# Fitting a nanobody to an acyl carrier protein

How do you grip a surface that is part charge, part grease and part flexible chain? This site on an acyl carrier protein from Actinomycetes combines the acidic end of a helix, a few nonpolar side chains and the loops at both termini.

The target: MSPSPVVRTDAAGIADWLHGRIAAFADLAPDSFTDEARFTDLGFTSVYALVLCGEIEDTFGIEVEPNMIWDYPTVRELAAALAELP

The starting nanobody: QVQLVESGGGLVQPGGSLRLSCAASGFGFTVRMMGWYRQAPGKQRELVARFSSTGSTKYADSVKGRFTISGDNAKNTVYLQMNSLKPEDTAVYYCNALVRFLGPPLEVANYWGQGTQVTVSS

The two are predicted to dock like this:
């Protein structure tokens, strides 16, 4: 059995997690963009937004609609929004 | 300390039904998601169904229309009704709960049940 690791749910912890997942999706070096970079500038498509929503739900148990990705279009903004959800 | 208590497995003929249940017990956490995974001999563990604290559900394609997941959030309990069972449903079924801890450090973690055998044999 391979349980998932423990993941932080404060804004900084979610931001770190998002940064790593986006780097992996976009095949980017983790130090090639900041948490202030807009997802559209990183090459995000609607497909990537759907994949990210699924990973957020799988990891944090938070239901995220794709419009939230566009409403909070940077790692920093999205992490802050997710950290405030119950 | 989070503990998962699951029940309901067994031996059934093809076309039969079983109902699995799982309860998360303990304190200091809330449950964000519960569900069922299964693992057949020689195969990787796969998602069967999951149920979020807001009532959203997700199913593996192979069980859609036959299995129904439901939950009672007040009891941190999830149920899996398995109808029209087939031999390929034979596996150990594991309850999973994604919990959020209420005290520092603020984290989520997955917990797993011990597994319950479901055998569908003609």
């Amino acid at each position: 059995m391979s349980p998932s690791p423990v993941v932080r749910t404060d804004a900084a912890g979610i931001a770190d997690w998002l940064h790593g997942r986006i780097a992996a999706f976009a095949d980017l070096a983790p130090d090639s963009f900041t948490d202030e970079a807009r997802f559209t500038d990183l090459g995000f498509t609607s497909v990537y937004a759907l994949v990210l929503c699924g990973e957020i739900e799988d990891t944090f148990g938070i239901e995220v609609e794709p419009n939230m990705i566009w409403d909070y279009p940077t790692v920093r903004e999205l992490a802050a929004a997710l950290a405030e959800l119950p | 300390q989070v503990q998962l208590v699951e029940s309901g497995g067994g031996l059934v003929q093809p076309g039969g039904s079983l109902r699995l249940s799982c309860a998360a017990s303990g304190f200091g956490f809330t449950v964000r998601m519960m569900g069922w995974y299964r693992q057949a001999p020689g195969k990787q563990r796969e998602l069967v169904a999951r149920f979020s604290s807001t009532g959203s559900t997700k199913y593996a394609d192979s069980v859609k229309g036959r299995f129904t997941i439901s939950g009672d959030n007040a009891k941190n309990t999830v149920y899996l009704q398995m109808n029209s069972l087939k031999p390929e449903d034979t596996a150990v079924y594991y309850c999973n709960a994604l919990v959020r801890f209420l005290g520092p450090p603020l984290e989520v973690a997955n917990y797993w049940g011990q597994g319950t055998q479901v055998t569908v044999s003609s």

Numbering is sequential along each chain, rather than by an antibody scheme. All structures and binding effects here are computed, not measured.

## 1. What do Ser56→Tyr and Arg100→Glu do together?

The binder's Ser56, in CDR2, hydrogen-bonds to the target's Glu63, while Arg100, in CDR3, grazes Thr9 and Pro86. The pair is predicted to be damaging. The variant cannot be placed reliably, so neither swap can be singled out.

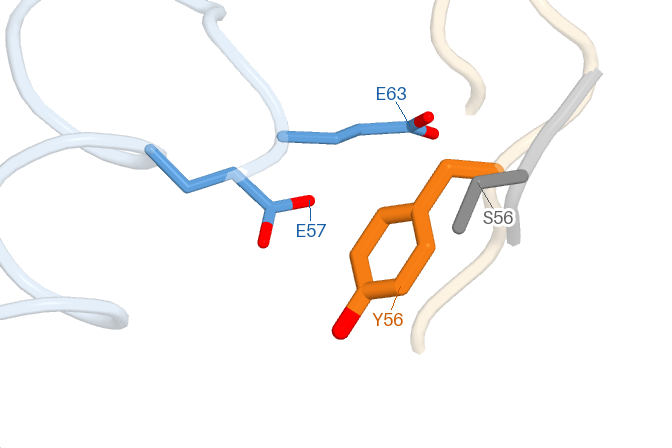
Ser56→Tyr overlaid on the earlier pose near Glu57 and Glu63, with the old side chain gray, the new one orange and target residues blue. Dashes in these pictures mark polar contacts in a single prediction; the text goes by what most predictions agree on, which may be fewer bonds.

## 2. How does Ala109→Met fare?

Ala109 in CDR3 rests against the target's Val6. Methionine makes a poorer predicted binder. Its binding geometry is uncertain, though a long side chain may be hard to accommodate here.

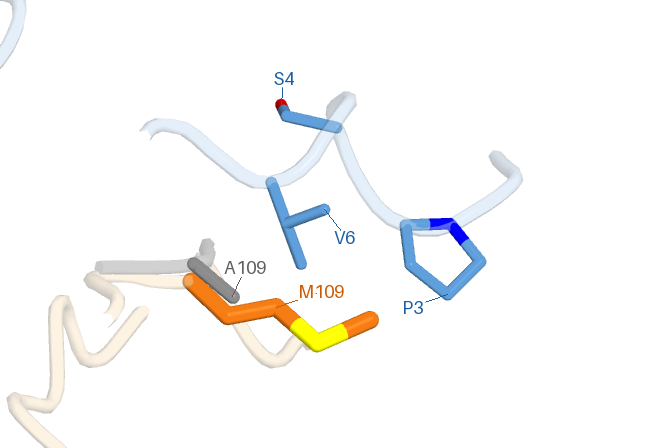
Ala109→Met beside the target's Pro3, Ser4 and Val6.

## 3. What happens with Leu98→Gln?

Leu98 in CDR3 leans on the target's Phe60. The calculation disfavors glutamine. No dependable pose emerges, but an amide is plausibly a worse partner for that ring than leucine.

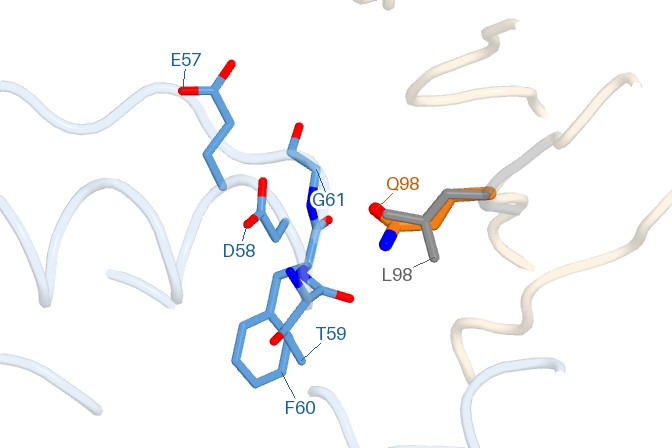
Leu98→Gln overlaid on the earlier pose near target residues Glu57 to Gly61.

## 4. What does Ser52→Phe change?

Ser52 in CDR2 has no lasting contact with the target. With phenylalanine, the modelled interaction gets much stronger, and this variant becomes the current lead.

The ring lies against Glu57, Gly61 and Glu63, and the binder's Lys58 gains a salt bridge to Glu57. Glycine leaves its backbone exposed and glutamates have nonpolar stems, so the ring probably covers surface that serine cannot reach.

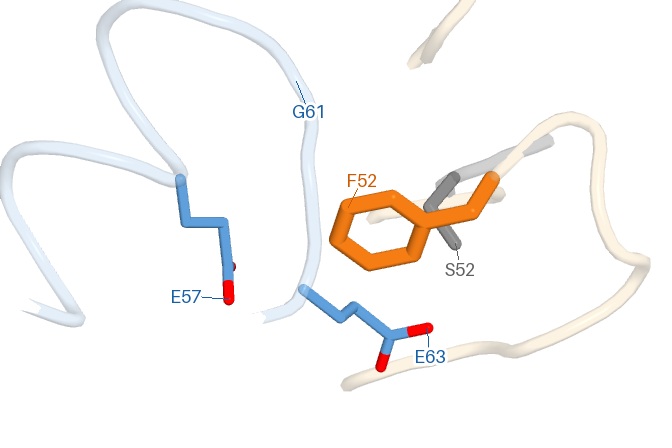
Ser52→Phe with the target's Glu57, Gly61 and Glu63.

## 5. What about Arg100→Phe with Ala109→Asn?

The binder's Arg100 brushes the target's Thr9 and Pro86, and Ala109 touches Val6. This combination is expected to reduce affinity sharply. Without a trustworthy pose, the cause stays unclear.

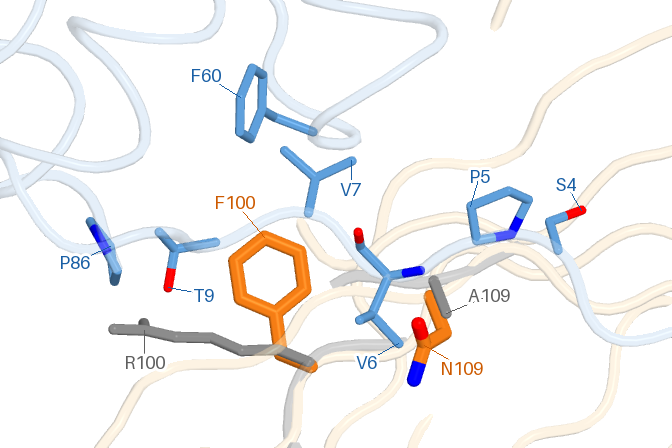
Arg100→Phe and Ala109→Asn overlaid on the earlier pose near target residues including Val6, Thr9 and Pro86.

## 6. How do Met33→Leu and Leu98→Arg combine?

Met33 in CDR1 touches the target's Gly61, and Leu98 now covers Thr59, Phe60 and Gly61. The result is a far poorer predicted binder.

Leu33 keeps its contact. Arg98 hydrogen-bonds to Asp58's backbone but leaves Thr59 and Phe60, and the binder's Asn110 and Tyr111 lose contacts too. Lost nonpolar packing is a likely contributor, though the swaps are not separated.

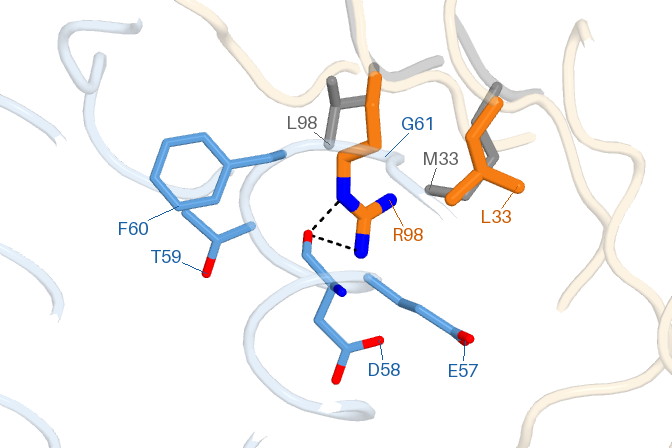
Met33→Leu and Leu98→Arg beside target residues Glu57 to Gly61.

## 7. What follows from Leu106→Pro?

Leu106 in CDR3 hydrogen-bonds through its backbone to the target's Thr9. Proline is predicted to be tolerated, without a clear gain, so the current lead stands. The bonds survive and the ring adds contact with Asp10, suggesting that leucine's side chain is dispensable.

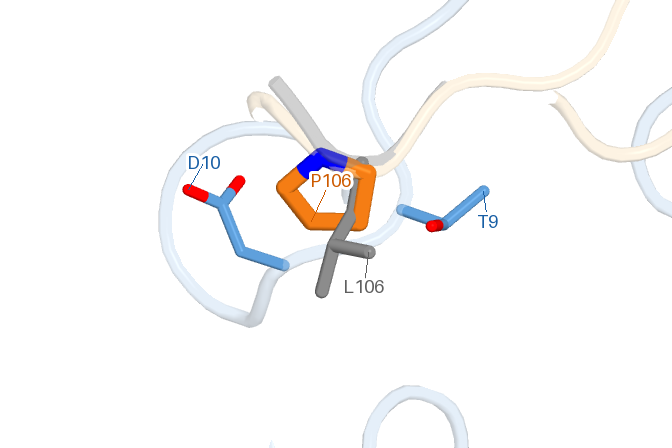
Leu106→Pro with the target's Thr9 and Asp10.

## 8. And Leu106→Pro together with Glu107→Val?

Next to the binder's Leu106, which bonds to Thr9, Glu107 lies along the target's Val6, Val7 and Arg8. The pair is predicted to be advantageous, and both swaps carry forward.

Val107 keeps the same partners, Pro106 again touches Asp10, and the binder's Pro105 gains contact with Arg8. Since proline alone changed little, valine appears to make the difference, at least in its company. It may suit the neighboring valines and favor an extended backbone.

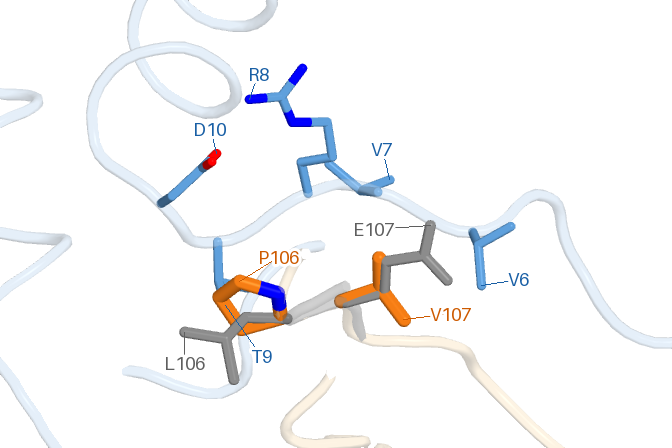
Leu106→Pro and Glu107→Val along target residues Val6 to Asp10.

## 9. Where does Arg100→Ser lead?

The binder's Arg100 only skims the target's Thr9, Leu85 and Pro86. Predicted binding is essentially unchanged, and arginine stays. Serine makes no persistent contact, and the binder's Arg32 and Arg50 shed some of theirs. Position 100 seems to contribute little.

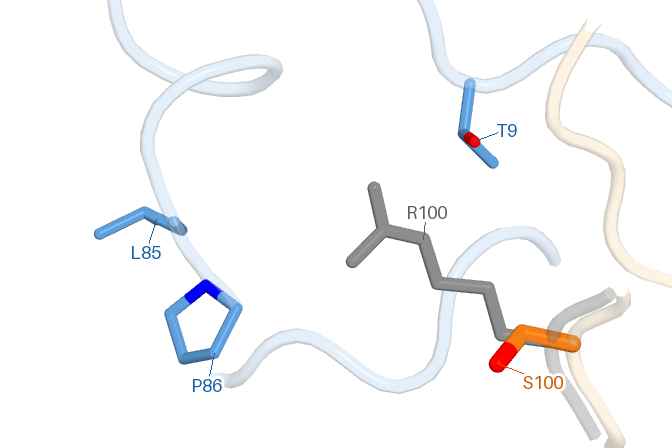
Arg100→Ser near the target's Thr9, Leu85 and Pro86.

## 10. What is the effect of Asn110→Ile?

Asn110 in CDR3 makes only glancing contact with the target's Ser4 and Asp58. The calculation favors isoleucine, which joins the current lead.

Ile110 hydrogen-bonds to Ser4 through its backbone. The side chain's role is probably indirect: branching at the beta carbon encourages the extended shape that such pairing needs.

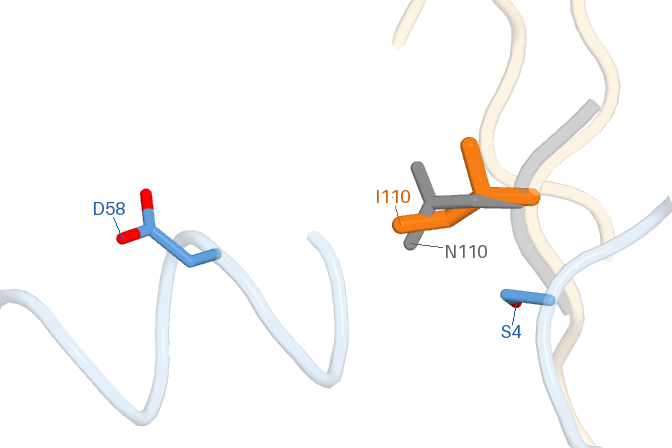
Asn110→Ile with the target's Ser4 and Asp58.

## 11. How does the interface respond to Arg32→Glu?

Arg32 in CDR1 hydrogen-bonds to the backbone of the target's Phe60, Leu85 and Pro86, and touches Ile62. The swap is predicted to be severely damaging.

No reliable pose is found. Glutamate cannot donate hydrogen bonds to backbone oxygens as arginine does, and this acidic region would likely repel it.

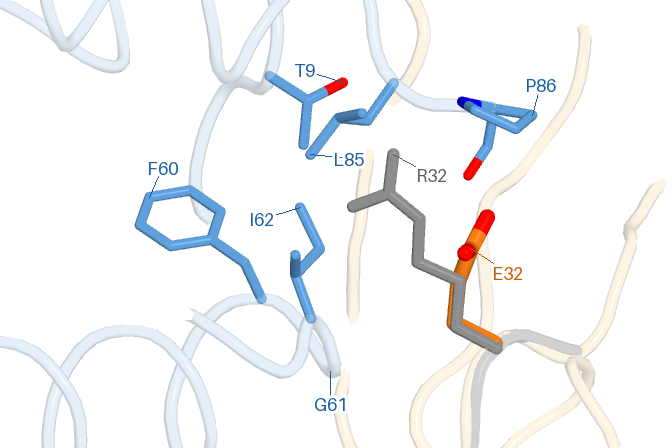
Arg32→Glu overlaid on the earlier pose near target residues including Phe60, Ile62, Leu85 and Pro86.

## 12. What comes of Leu98→Asn?

The binder's Leu98 spans the target's Thr59, Phe60 and Gly61. With asparagine, the modelled interaction becomes much weaker.

Asn98 still touches Phe60 and Gly61 and adds hydrogen bonds to the backbone of Asp58 and Thr59. These apparently cannot repay the cost of replacing leucine's nonpolar bulk with an amide that must shed water.

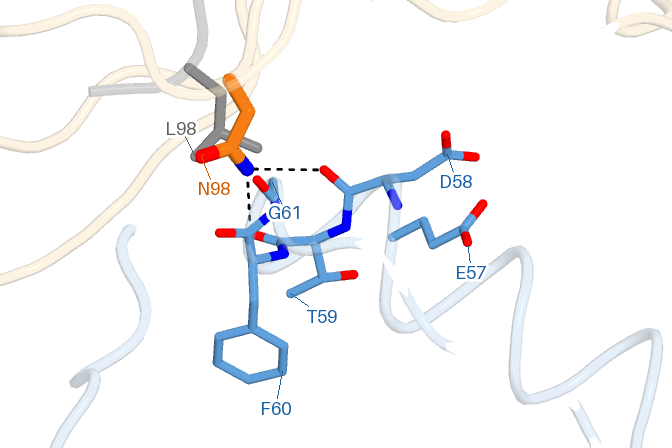
Leu98→Asn beside target residues Glu57 to Gly61.

## 13. What if Leu98→Pro accompanies Val107→Thr?

The binder's Leu98 sits on target residues Thr59 to Gly61, and Val107 on Val6 to Arg8. The calculation strongly disfavors this variant.

Both replacements keep their partners, so the contacts explain little. Proline may distort the backbone, or threonine may be too polar.

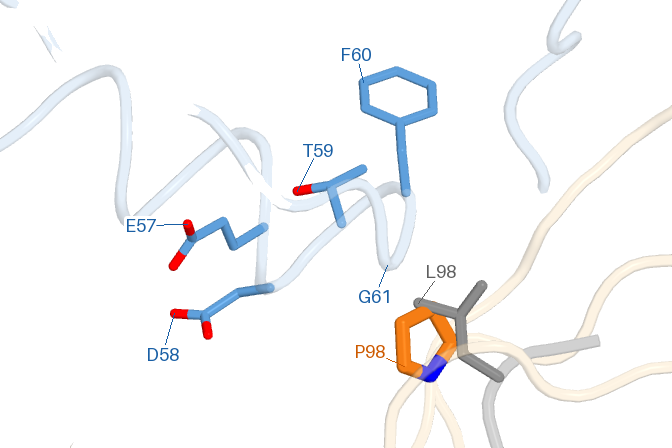
Leu98→Pro beside target residues Glu57 to Gly61.

## 14. How do Pro106→Ala and Ala109→Trp play out?

The binder's Pro106 bonds to Thr9 and touches Asp10, while Ala109 now just grazes Ser4 and Val6. A large drop in affinity is expected.

Ala106 keeps the Thr9 bonds but loses Asp10. Trp109 contacts Val6, yet the binder's Val108 comes off Phe60. Tryptophan may displace the loop, which would fit the methionine result, but its effect is not isolated.

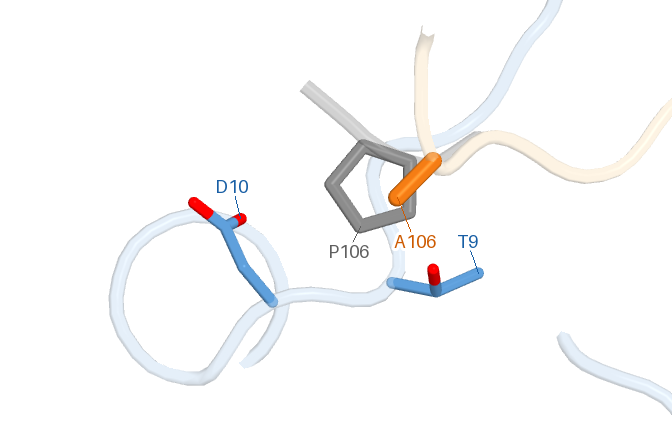
Pro106→Ala with the target's Thr9 and Asp10.

## 15. What does Ile110→Thr do?

The binder's Ile110 pairs its backbone with the target's Ser4. Threonine is about an equal predicted binder, and the current lead keeps isoleucine. Thr110 retains part of the bonding to Ser4. Both residues are beta-branched, so shape may matter more here than greasiness.

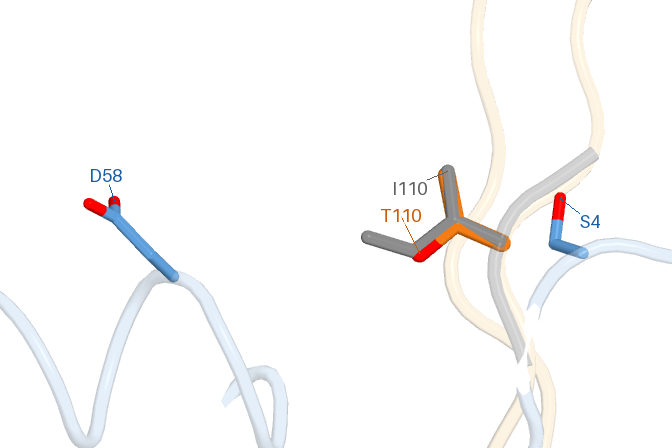
Ile110→Thr with the target's Ser4 and Asp58.

## 16. What results from Arg50→His and Lys58→Tyr?

In CDR2, Arg50 forms salt bridges with the target's Glu57 and Asp58, and Lys58 with Glu57 and Glu63. The modelled interaction weakens greatly.

His50 scarcely reaches Asp58, Tyr58 has no stable contact, and the binder's Phe52 loses Glu57. Losing charge pairing is the likely cause, though each swap's share is unknown.

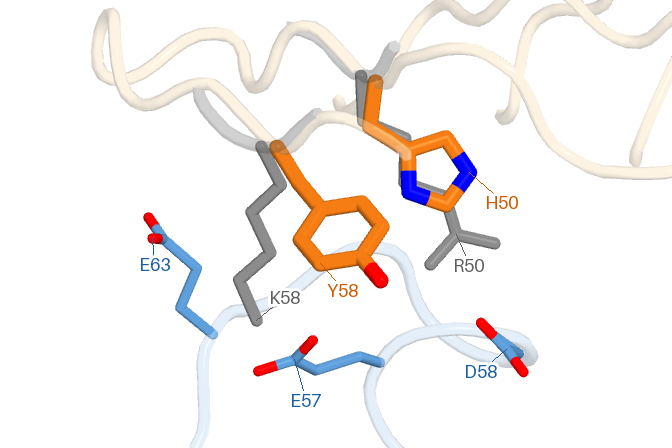
Arg50→His and Lys58→Tyr near the target's Glu57, Asp58 and Glu63.

## What does this target want from a binder?

The best design carries Ser52→Phe, Leu106→Pro, Glu107→Val and Asn110→Ile. It is a far better predicted binder than the start, with a confidently modelled interface.

Its sequence: QVQLVESGGGLVQPGGSLRLSCAASGFGFTVRMMGWYRQAPGKQRELVARFFSTGSTKYADSVKGRFTISGDNAKNTVYLQMNSLKPEDTAVYYCNALVRFLGPPPVVAIYWGQGTQVTVSS

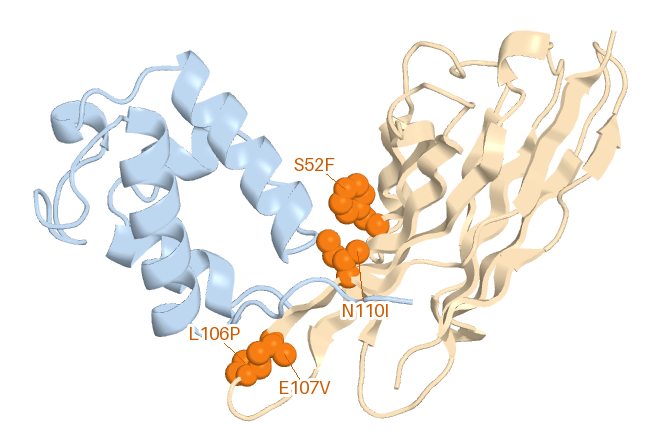
The final complex, with the target pale blue, the binder pale orange and side chains that differ from the start as orange spheres.

Around the target's acidic helix end, the predictions favor positive charge alongside nonpolar cover. That means Arg50 and Lys58 facing the carboxylates, Arg32 reaching backbone oxygens, an aromatic ring at binder position 52 over Gly61, and leucine at 98 against Phe60.

Along the target's N-terminal stretch, they favor a CDR3 that pairs backbone to backbone through positions 106, 108 and 110. Valine suits 107, a beta-branched residue suits 110, and 106 accepts leucine or proline.

They argue against an acid at 32, polar replacements at 98, removing both CDR2 charges and, more tentatively, anything larger than alanine at 109.